An aspartate sits midway along an acidic loop of the flagellar assembly factor FliW from Chitinibacteraceae. That loop and a nearby strand make up much of the site for a nanobody, whose variants we rank here.

The FliW target: METYNTPFGEIQVDPETVISFPSGLPGLPACKRFKLLHEDKPNPQVMWLQSLDDMAVFFNVIDSEILGLNYQITLSDEECAEIDMQDGDEAKLLLVLRRKEEGSSGIEANTQAPFVLNLRTRRALQKTGVRADVVFRNV

The starting nanobody: QLQLVESGGGLVQAGGSMRLSCAASRNSDFAGDGWHRQAPGKQRELVAKIYKEIIHIADSVKGRFTISRDNTKNTVYLQMNSLKVEDTAVYYCAANESGSPDPYWGQGTQVTVSS

Computed backbone of the complex, before any changes:
């Protein structure tokens, strides 16, 4: 267990739960280690992706599946290799949330730059330039 | 016993299109399913795979091939456009159950692209 001081308080991080971004993030190549944090309640739906390399870097995220989206993205050979995506693996898509305007109650999810997390390897990347394959689904 | 049944192969001229289908004999919780191919004298290679929300298209066919799934029919499709002679191969459907690296394989369907 390692201790980190985040803008949201002190956290204890089990090294086995750290998410690795082998190439960092677009524009933030030094941010390679992240911790996924959630609300302290049953079945939390709101999460934060907190950098462990730069405490000022964090993202409010949501699992795309919770939104009921039929949201698909295409990965290249290199992107699949980066997160070590193999037969039988499952991945999670996390969307960044932001307020639409200052002081607004409006929340929007950024569908153009999802985080892609391989659940087995805990390796991830941020895919940019995503367009057009989002389809709403009522399930 | 789960079986995968491919259909749609055959002969097509270069620049043409073809659609392959792969139907599963029963509903299963697949982590991913898709297509591989093996040309004469070459090793089997991944063509395309769909993992629920994530699609992997091999770089060699990117922009020409697309993959989709109809969950109501337990069927995965490979749409092949702008076909080239080097796409000539036996195409195999494959499906993985969650957490298993060992896929179920179909028997294969021949695709022949003539110049």
């Amino acid at each position: 267990m390692e201790t980190y001081n985040t803008p949201f308080g002190e956290i204890q991080v089990d090294p086995e739960t750290v998410i690795s971004f082998p190439s960092g993030l677009p524009g933030l190549p030094a941010c390679k280690r992240f911790k996924l944090l959630h609300e302290d309640k049953p079945n939390p739906q709101v999460m934060w992706l907190q950098s462990l390399d730069d405490m000022a870097v964090f993202f409010n995220v949501i699992d795309s599946e919770i939104l009921g989206l039929n949201y698909q993205i295409t990965l290249s050979d290199e992107e699949c290799a980066e997160i070590d995506m193999q037969d039988g693996d499952e991945a999670k898509l996390l969307l960044v949330l932001r307020r639409k305007e200052e002081g607004s109650s409006g929340i929007e999810a950024n569908t153009q730059a999802p985080f892609v997390l391989n659940l087995r390897t805990r390796r991830a990347l941020q895919k940019t330039g995503v367009r057009a394959d989002v389809v709403f689904r009522n399930v | 016993q789960l079986q995968l049944v491919e259909s749609g192969g055959g002969l097509v001229q270069a620049g043409g299109s073809m659609r392959l289908s792969c139907a599963a004999s029963r509903n299963s919780d697949f982590a991913g399913d898709g297509w591989h191919r093996q040309a004469p004298g070459k090793q089997r290679e991944l063509v395309a795979k769909i993992y629920k929300e994530i699609i992997h298209i091999a770089d060699s066919v990117k922009g020409r091939f697309t993959i989709s799934r109809d969950n109501t029919k337990n069927t995965v499709y490979l749409q092949m456009n702008s076909l080239k002679v080097e796409d000539t191969a036996v195409y195999y459907c494959a499906a993985n159950e969650s957490g298993s690296p060992d896929p179920y394989w179909g028997q294969g369907t021949q695709v022949t692209v003539s110049s």

All structures and binding effects here are computed estimates, untested by experiment. Numbering runs sequentially along each chain, with no antibody scheme, and changes are always to the nanobody.

The first mutant combines S98P and P101R in CDR3, where S98 hydrogen-bonds to FliW's E90 and P101 grazes that central aspartate, D87. The way I see it, the pair is a predicted gain for binding. P98 rests against E90, while R101 forms a salt bridge with the target's D89 and hydrogen bonds to its Q86 and D87 backbone. A positive charge plausibly suits this acidic loop, though either change could be responsible. Both carry forward.

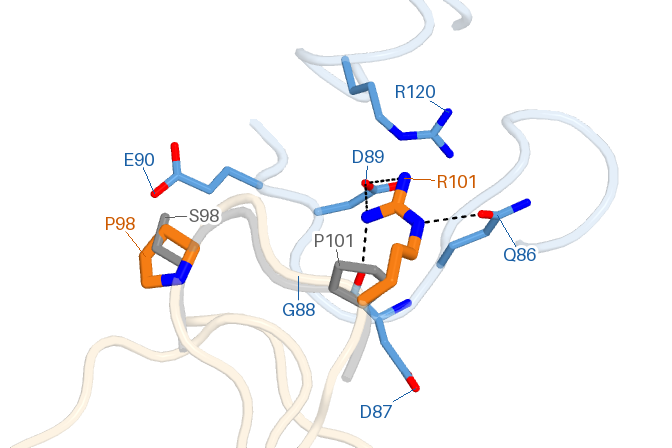
S98P and P101R beside FliW's Q86, D87, D89 and E90, with old side chains gray, new ones orange and target residues blue. In every panel, a dashed line is a polar contact in that particular model; some don't hold up in repeat predictions, and the text doesn't count them.

Next come D33M and E53Q. D33, in CDR1, has no steady target contact; E53, in CDR2, hydrogen-bonds to FliW's S64 near the acidic D63 and E65. If we introduce both, we can expect tighter binding. Q53 keeps the S64 bond and adds one to the target's Y71 backbone, while M33 still finds no steady partner. Relief of charge repulsion is a likely reason, although M33 may contribute. Both stay.

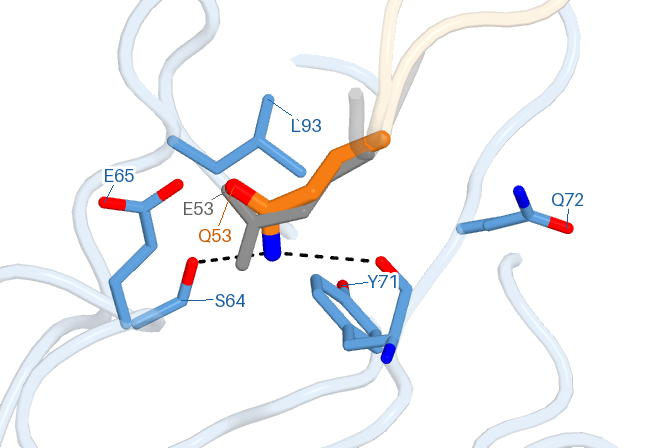
E53Q among FliW's S64, E65, Y71 and L93.

K49H replaces a CDR2 lysine that forms a salt bridge with FliW's D87. With it applied, modeled binding is enhanced. H49 lies against D87 and hydrogen-bonds to the target's G88 backbone, and the nanobody's H36 gains a hydrogen bond to D87. Fit to the loop seems to matter more here than charge. H49 joins the best design so far.

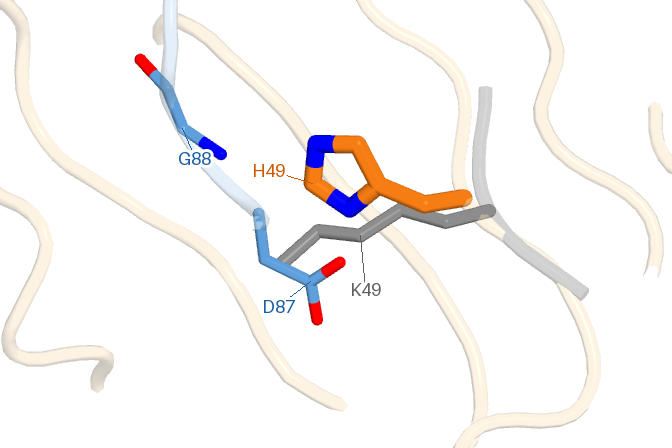
K49H next to FliW's D87 and G88.

Now take H56R with N96R. H56 hydrogen-bonds to FliW's D77 and touches its C80, while N96 sits against its G88. The pair likely disfavors complex formation, and strongly. Both arginines reach the target's D87, R56 through a salt bridge, but the bond to D77 and H36's bond to D87 disappear. Crowding around one aspartate may cost more than the added attraction returns.

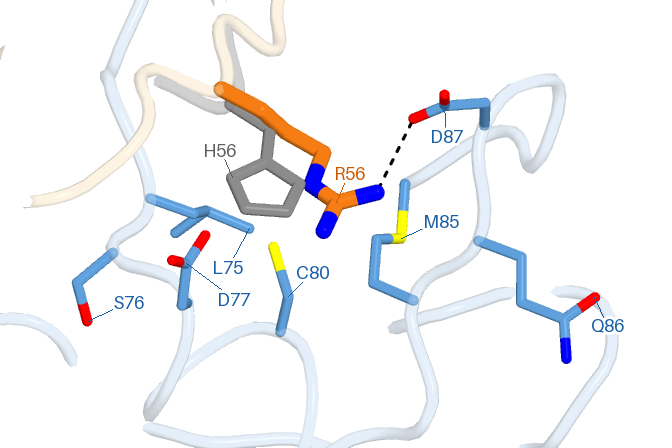
H56R with FliW's D77, C80 and D87.

Another mutant pairs K52F with S100E. K52 forms salt bridges with FliW's E65 and E90, and S100 just brushes its G88. Our model suggests that these changes severely hinder recognition of the target. No reliable bound arrangement emerges, so the new contacts are unknown. Removing a positive charge and adding a negative one probably suits this acidic surface poorly.

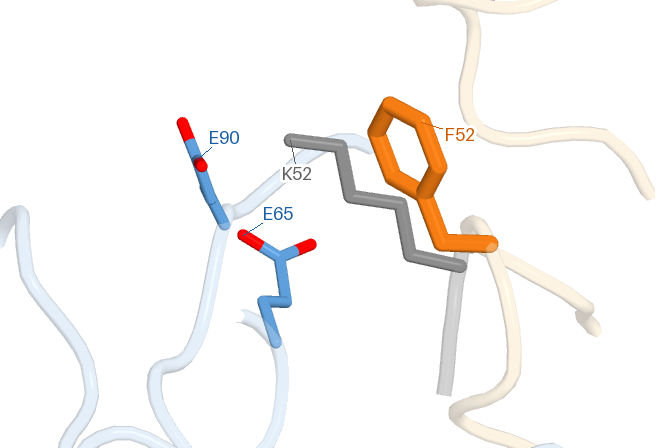
K52F, laid onto the earlier design's pose, near FliW's E65 and E90.

H49K and I55L touch both parts of the site. H49 contacts FliW's D87 and G88; I55 leans on its Q72 and T74 and pairs backbones with its I73 and L75. In terms of predicted binding, this is a step backward from the best design so far. L55 preserves those contacts. K49 regains its salt bridge, but the G88 bond and H36's bond go, making the lysine the likelier cause.

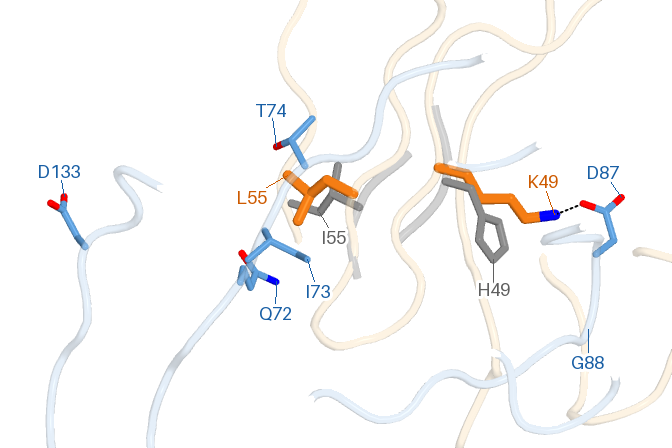
H49K and I55L with FliW's Q72, T74, D87 and G88.

I55M and A58K alter that same isoleucine and a CDR2 alanine that scarcely reaches FliW's D77. As I read the prediction, this is a non-event for binding. K58 gains a salt bridge to D77, while M55 keeps the backbone pairing but lets go of the target's Q72 and T74. The effects may cancel, and neither change is kept.

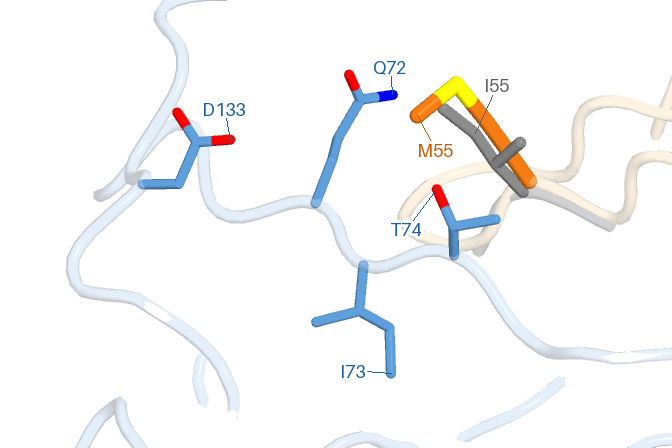
I55M beside FliW's Q72, I73 and T74.

Consider Y51P with Q53R. Y51 lies across FliW's G88, D89 and E90, and Q53 hydrogen-bonds to its S64 and Y71 while touching its L93. If we introduce these changes, we should expect much looser binding. R53 forms a salt bridge with the target's E65 but abandons those glutamine contacts, and P51 touches the target's M85 instead of G88 through E90. Proline may also strain the CDR2 backbone.

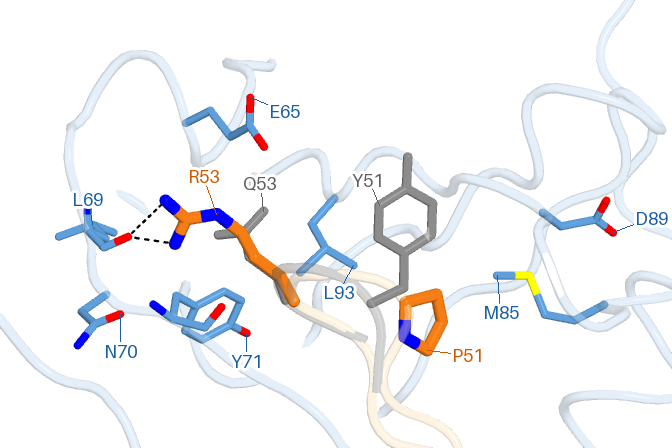
Y51P and Q53R among FliW's E65, Y71, M85 and D89.

Q53S alone shortens the glutamine that reaches FliW's S64, Y71 and L93. With it applied, predicted binding is maintained. Serine loses S64 and L93 but still bonds to the target's Y71 and I73 backbones, suggesting that a small, neutral polar residue suffices. The best design so far retains Q53.

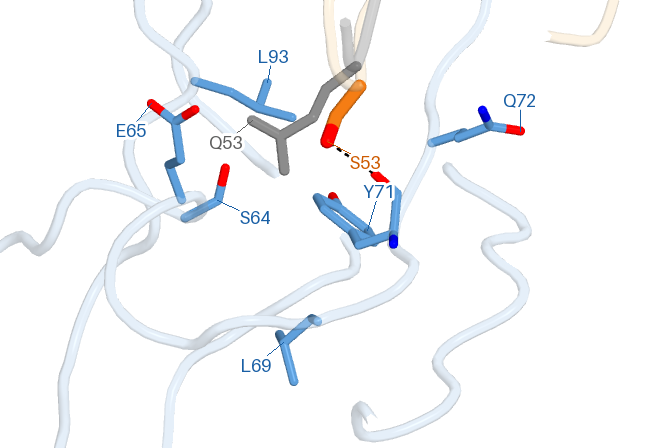
Q53S with FliW's S64, Y71 and L93.

I57S replaces a CDR2 residue that rests on FliW's T74 and pairs backbones with its L75. This likely leaves complex formation unaffected. Serine makes only glancing contact, so the isoleucine's grip appears dispensable, perhaps offset by small gains elsewhere. I57 stays nonetheless.

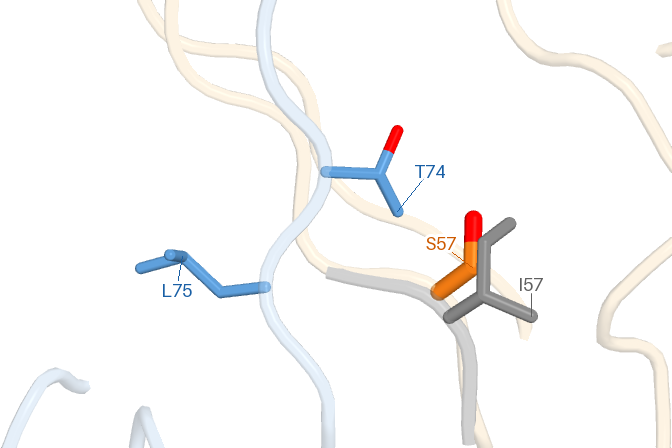
I57S beside FliW's T74 and L75.

The next mutant joins H49K to I54V. H49 holds FliW's D87 and G88, while I54 nestles among its hydrophobic I73, L75, A91 and L93. Our model suggests that the pair hinders recognition. K49 again trades the G88 bond for a salt bridge, and the smaller valine loses I73 and A91. Since lysine alone already ranks below histidine, valine's share is unclear.

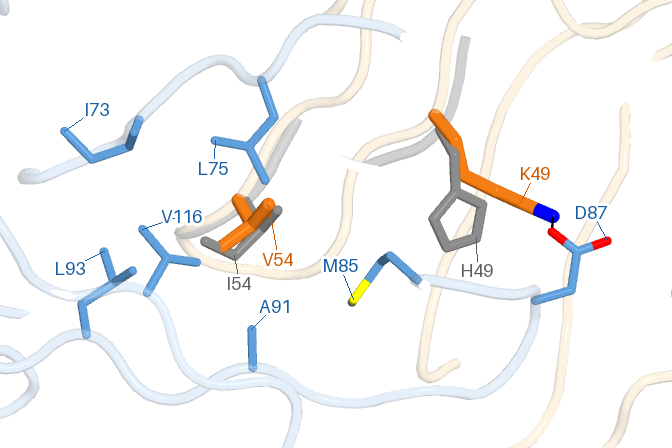
H49K and I54V with FliW's I73, L75, D87, A91 and L93.

I55V and I57W change two isoleucines that both lean on FliW's T74. For computed binding, this is a large step backward from the best design so far. V55 loses T74, W57 touches it but loses the backbone bond to the target's L75, and the nanobody's D59 drops a bond to the target's D77 backbone. The bulky tryptophan may pry the strands apart, though it is never tested alone.

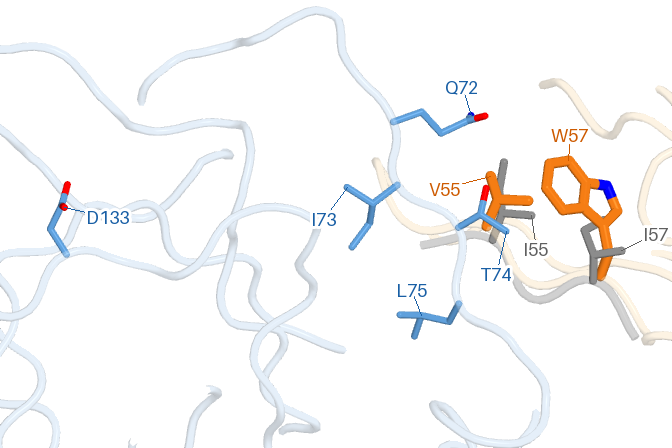
I55V and I57W along FliW's Q72, I73, T74 and L75.

H49K now comes with I55H, replacing the histidine at FliW's D87 and G88 and the isoleucine over its Q72 and T74. The way I see it, this is a predicted loss for binding. H55 keeps the strand pairing and hydrogen-bonds to Q72. K49 once more lacks the G88 bond, which may be explanation enough.

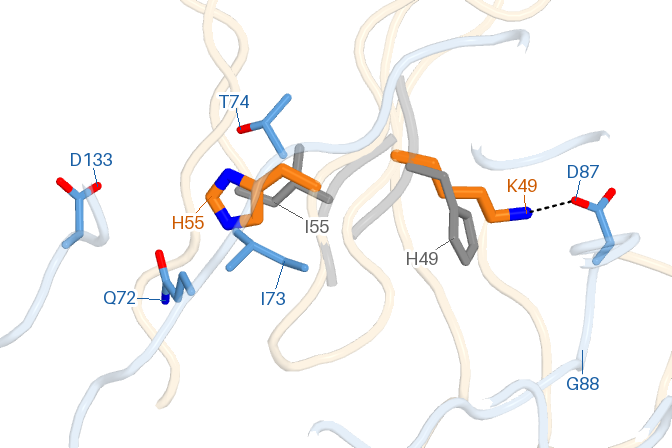
H49K and I55H near FliW's Q72, T74, D87 and G88.

K52R and S100G swap the lysine bridging FliW's E65 and E90 and the serine skimming its G88. If we introduce them, we can expect steady binding. Arginine keeps both salt bridges, and glycine makes no lasting contact. Either positive side chain seems to serve at 52; neither change is adopted.

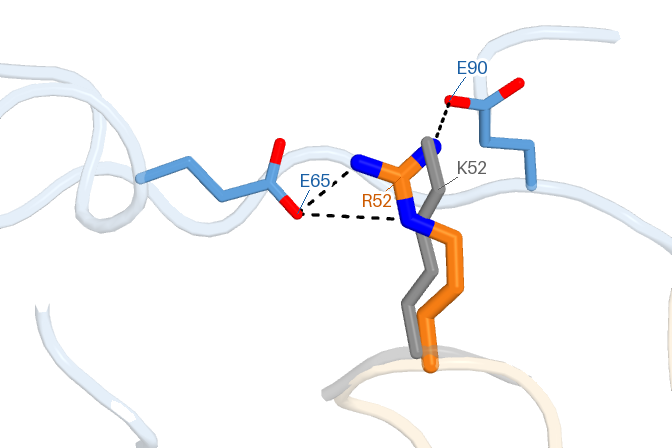
K52R with FliW's E65 and E90.

H49Y and Y51N replace the rings that together cover FliW's D87 through E90. With both applied, binding is predicted to hold level. Y49 reproduces histidine's D87 contact and G88 bond, while N51 hydrogen-bonds to the target's D89 backbone, perhaps making up for the lost ring. The best design so far stands.

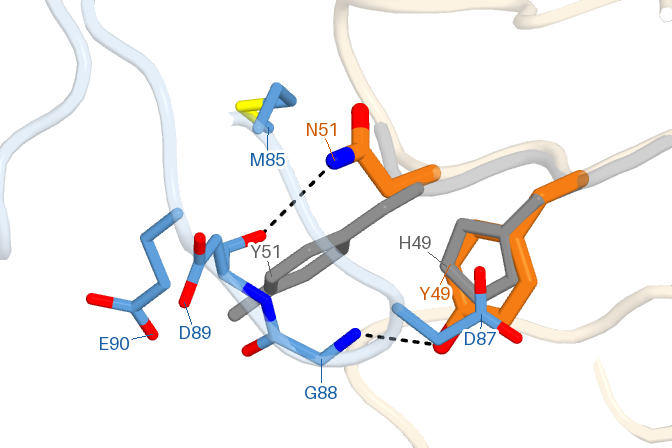
H49Y and Y51N against FliW's D87, G88, D89 and E90.

The overall best design carries D33M, K49H, E53Q, S98P and P101R, and is predicted to bind far better than the start, with a confidently modeled interface.

Its sequence: QLQLVESGGGLVQAGGSMRLSCAASRNSDFAGMGWHRQAPGKQRELVAHIYKQIIHIADSVKGRFTISRDNTKNTVYLQMNSLKVEDTAVYYCAANEPGSRDPYWGQGTQVTVSS

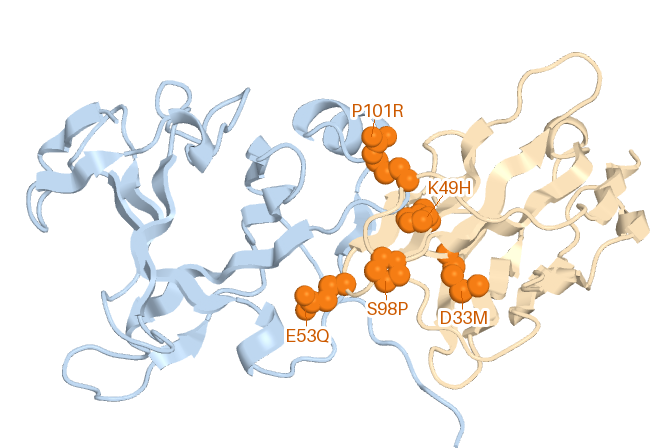
The final complex, with FliW pale blue, the nanobody pale orange and side chains that differ from the start as orange spheres.

So what does FliW want from a binder? The predictions favor a CDR2 whose backbone pairs with the target's I73 and L75, with hydrophobic I54 tucked alongside and H56 bonded to the target's D77. They favor a ring at 49 that can hydrogen-bond to the acidic loop's backbone, a positive charge at 52, and a neutral polar residue at 53. In CDR3, P98 and R101 are favored as a pair. Positions 51, 55 and 57 allow some variation.

They disfavor lysine at 49, and the combinations that put proline at 51, phenylalanine at 52, either charge at 53, arginines at 56 and 96, tryptophan at 57 or glutamate at 100. Even on this acidic surface, a new salt bridge appears to be a poor trade when it displaces well-placed hydrogen bonds.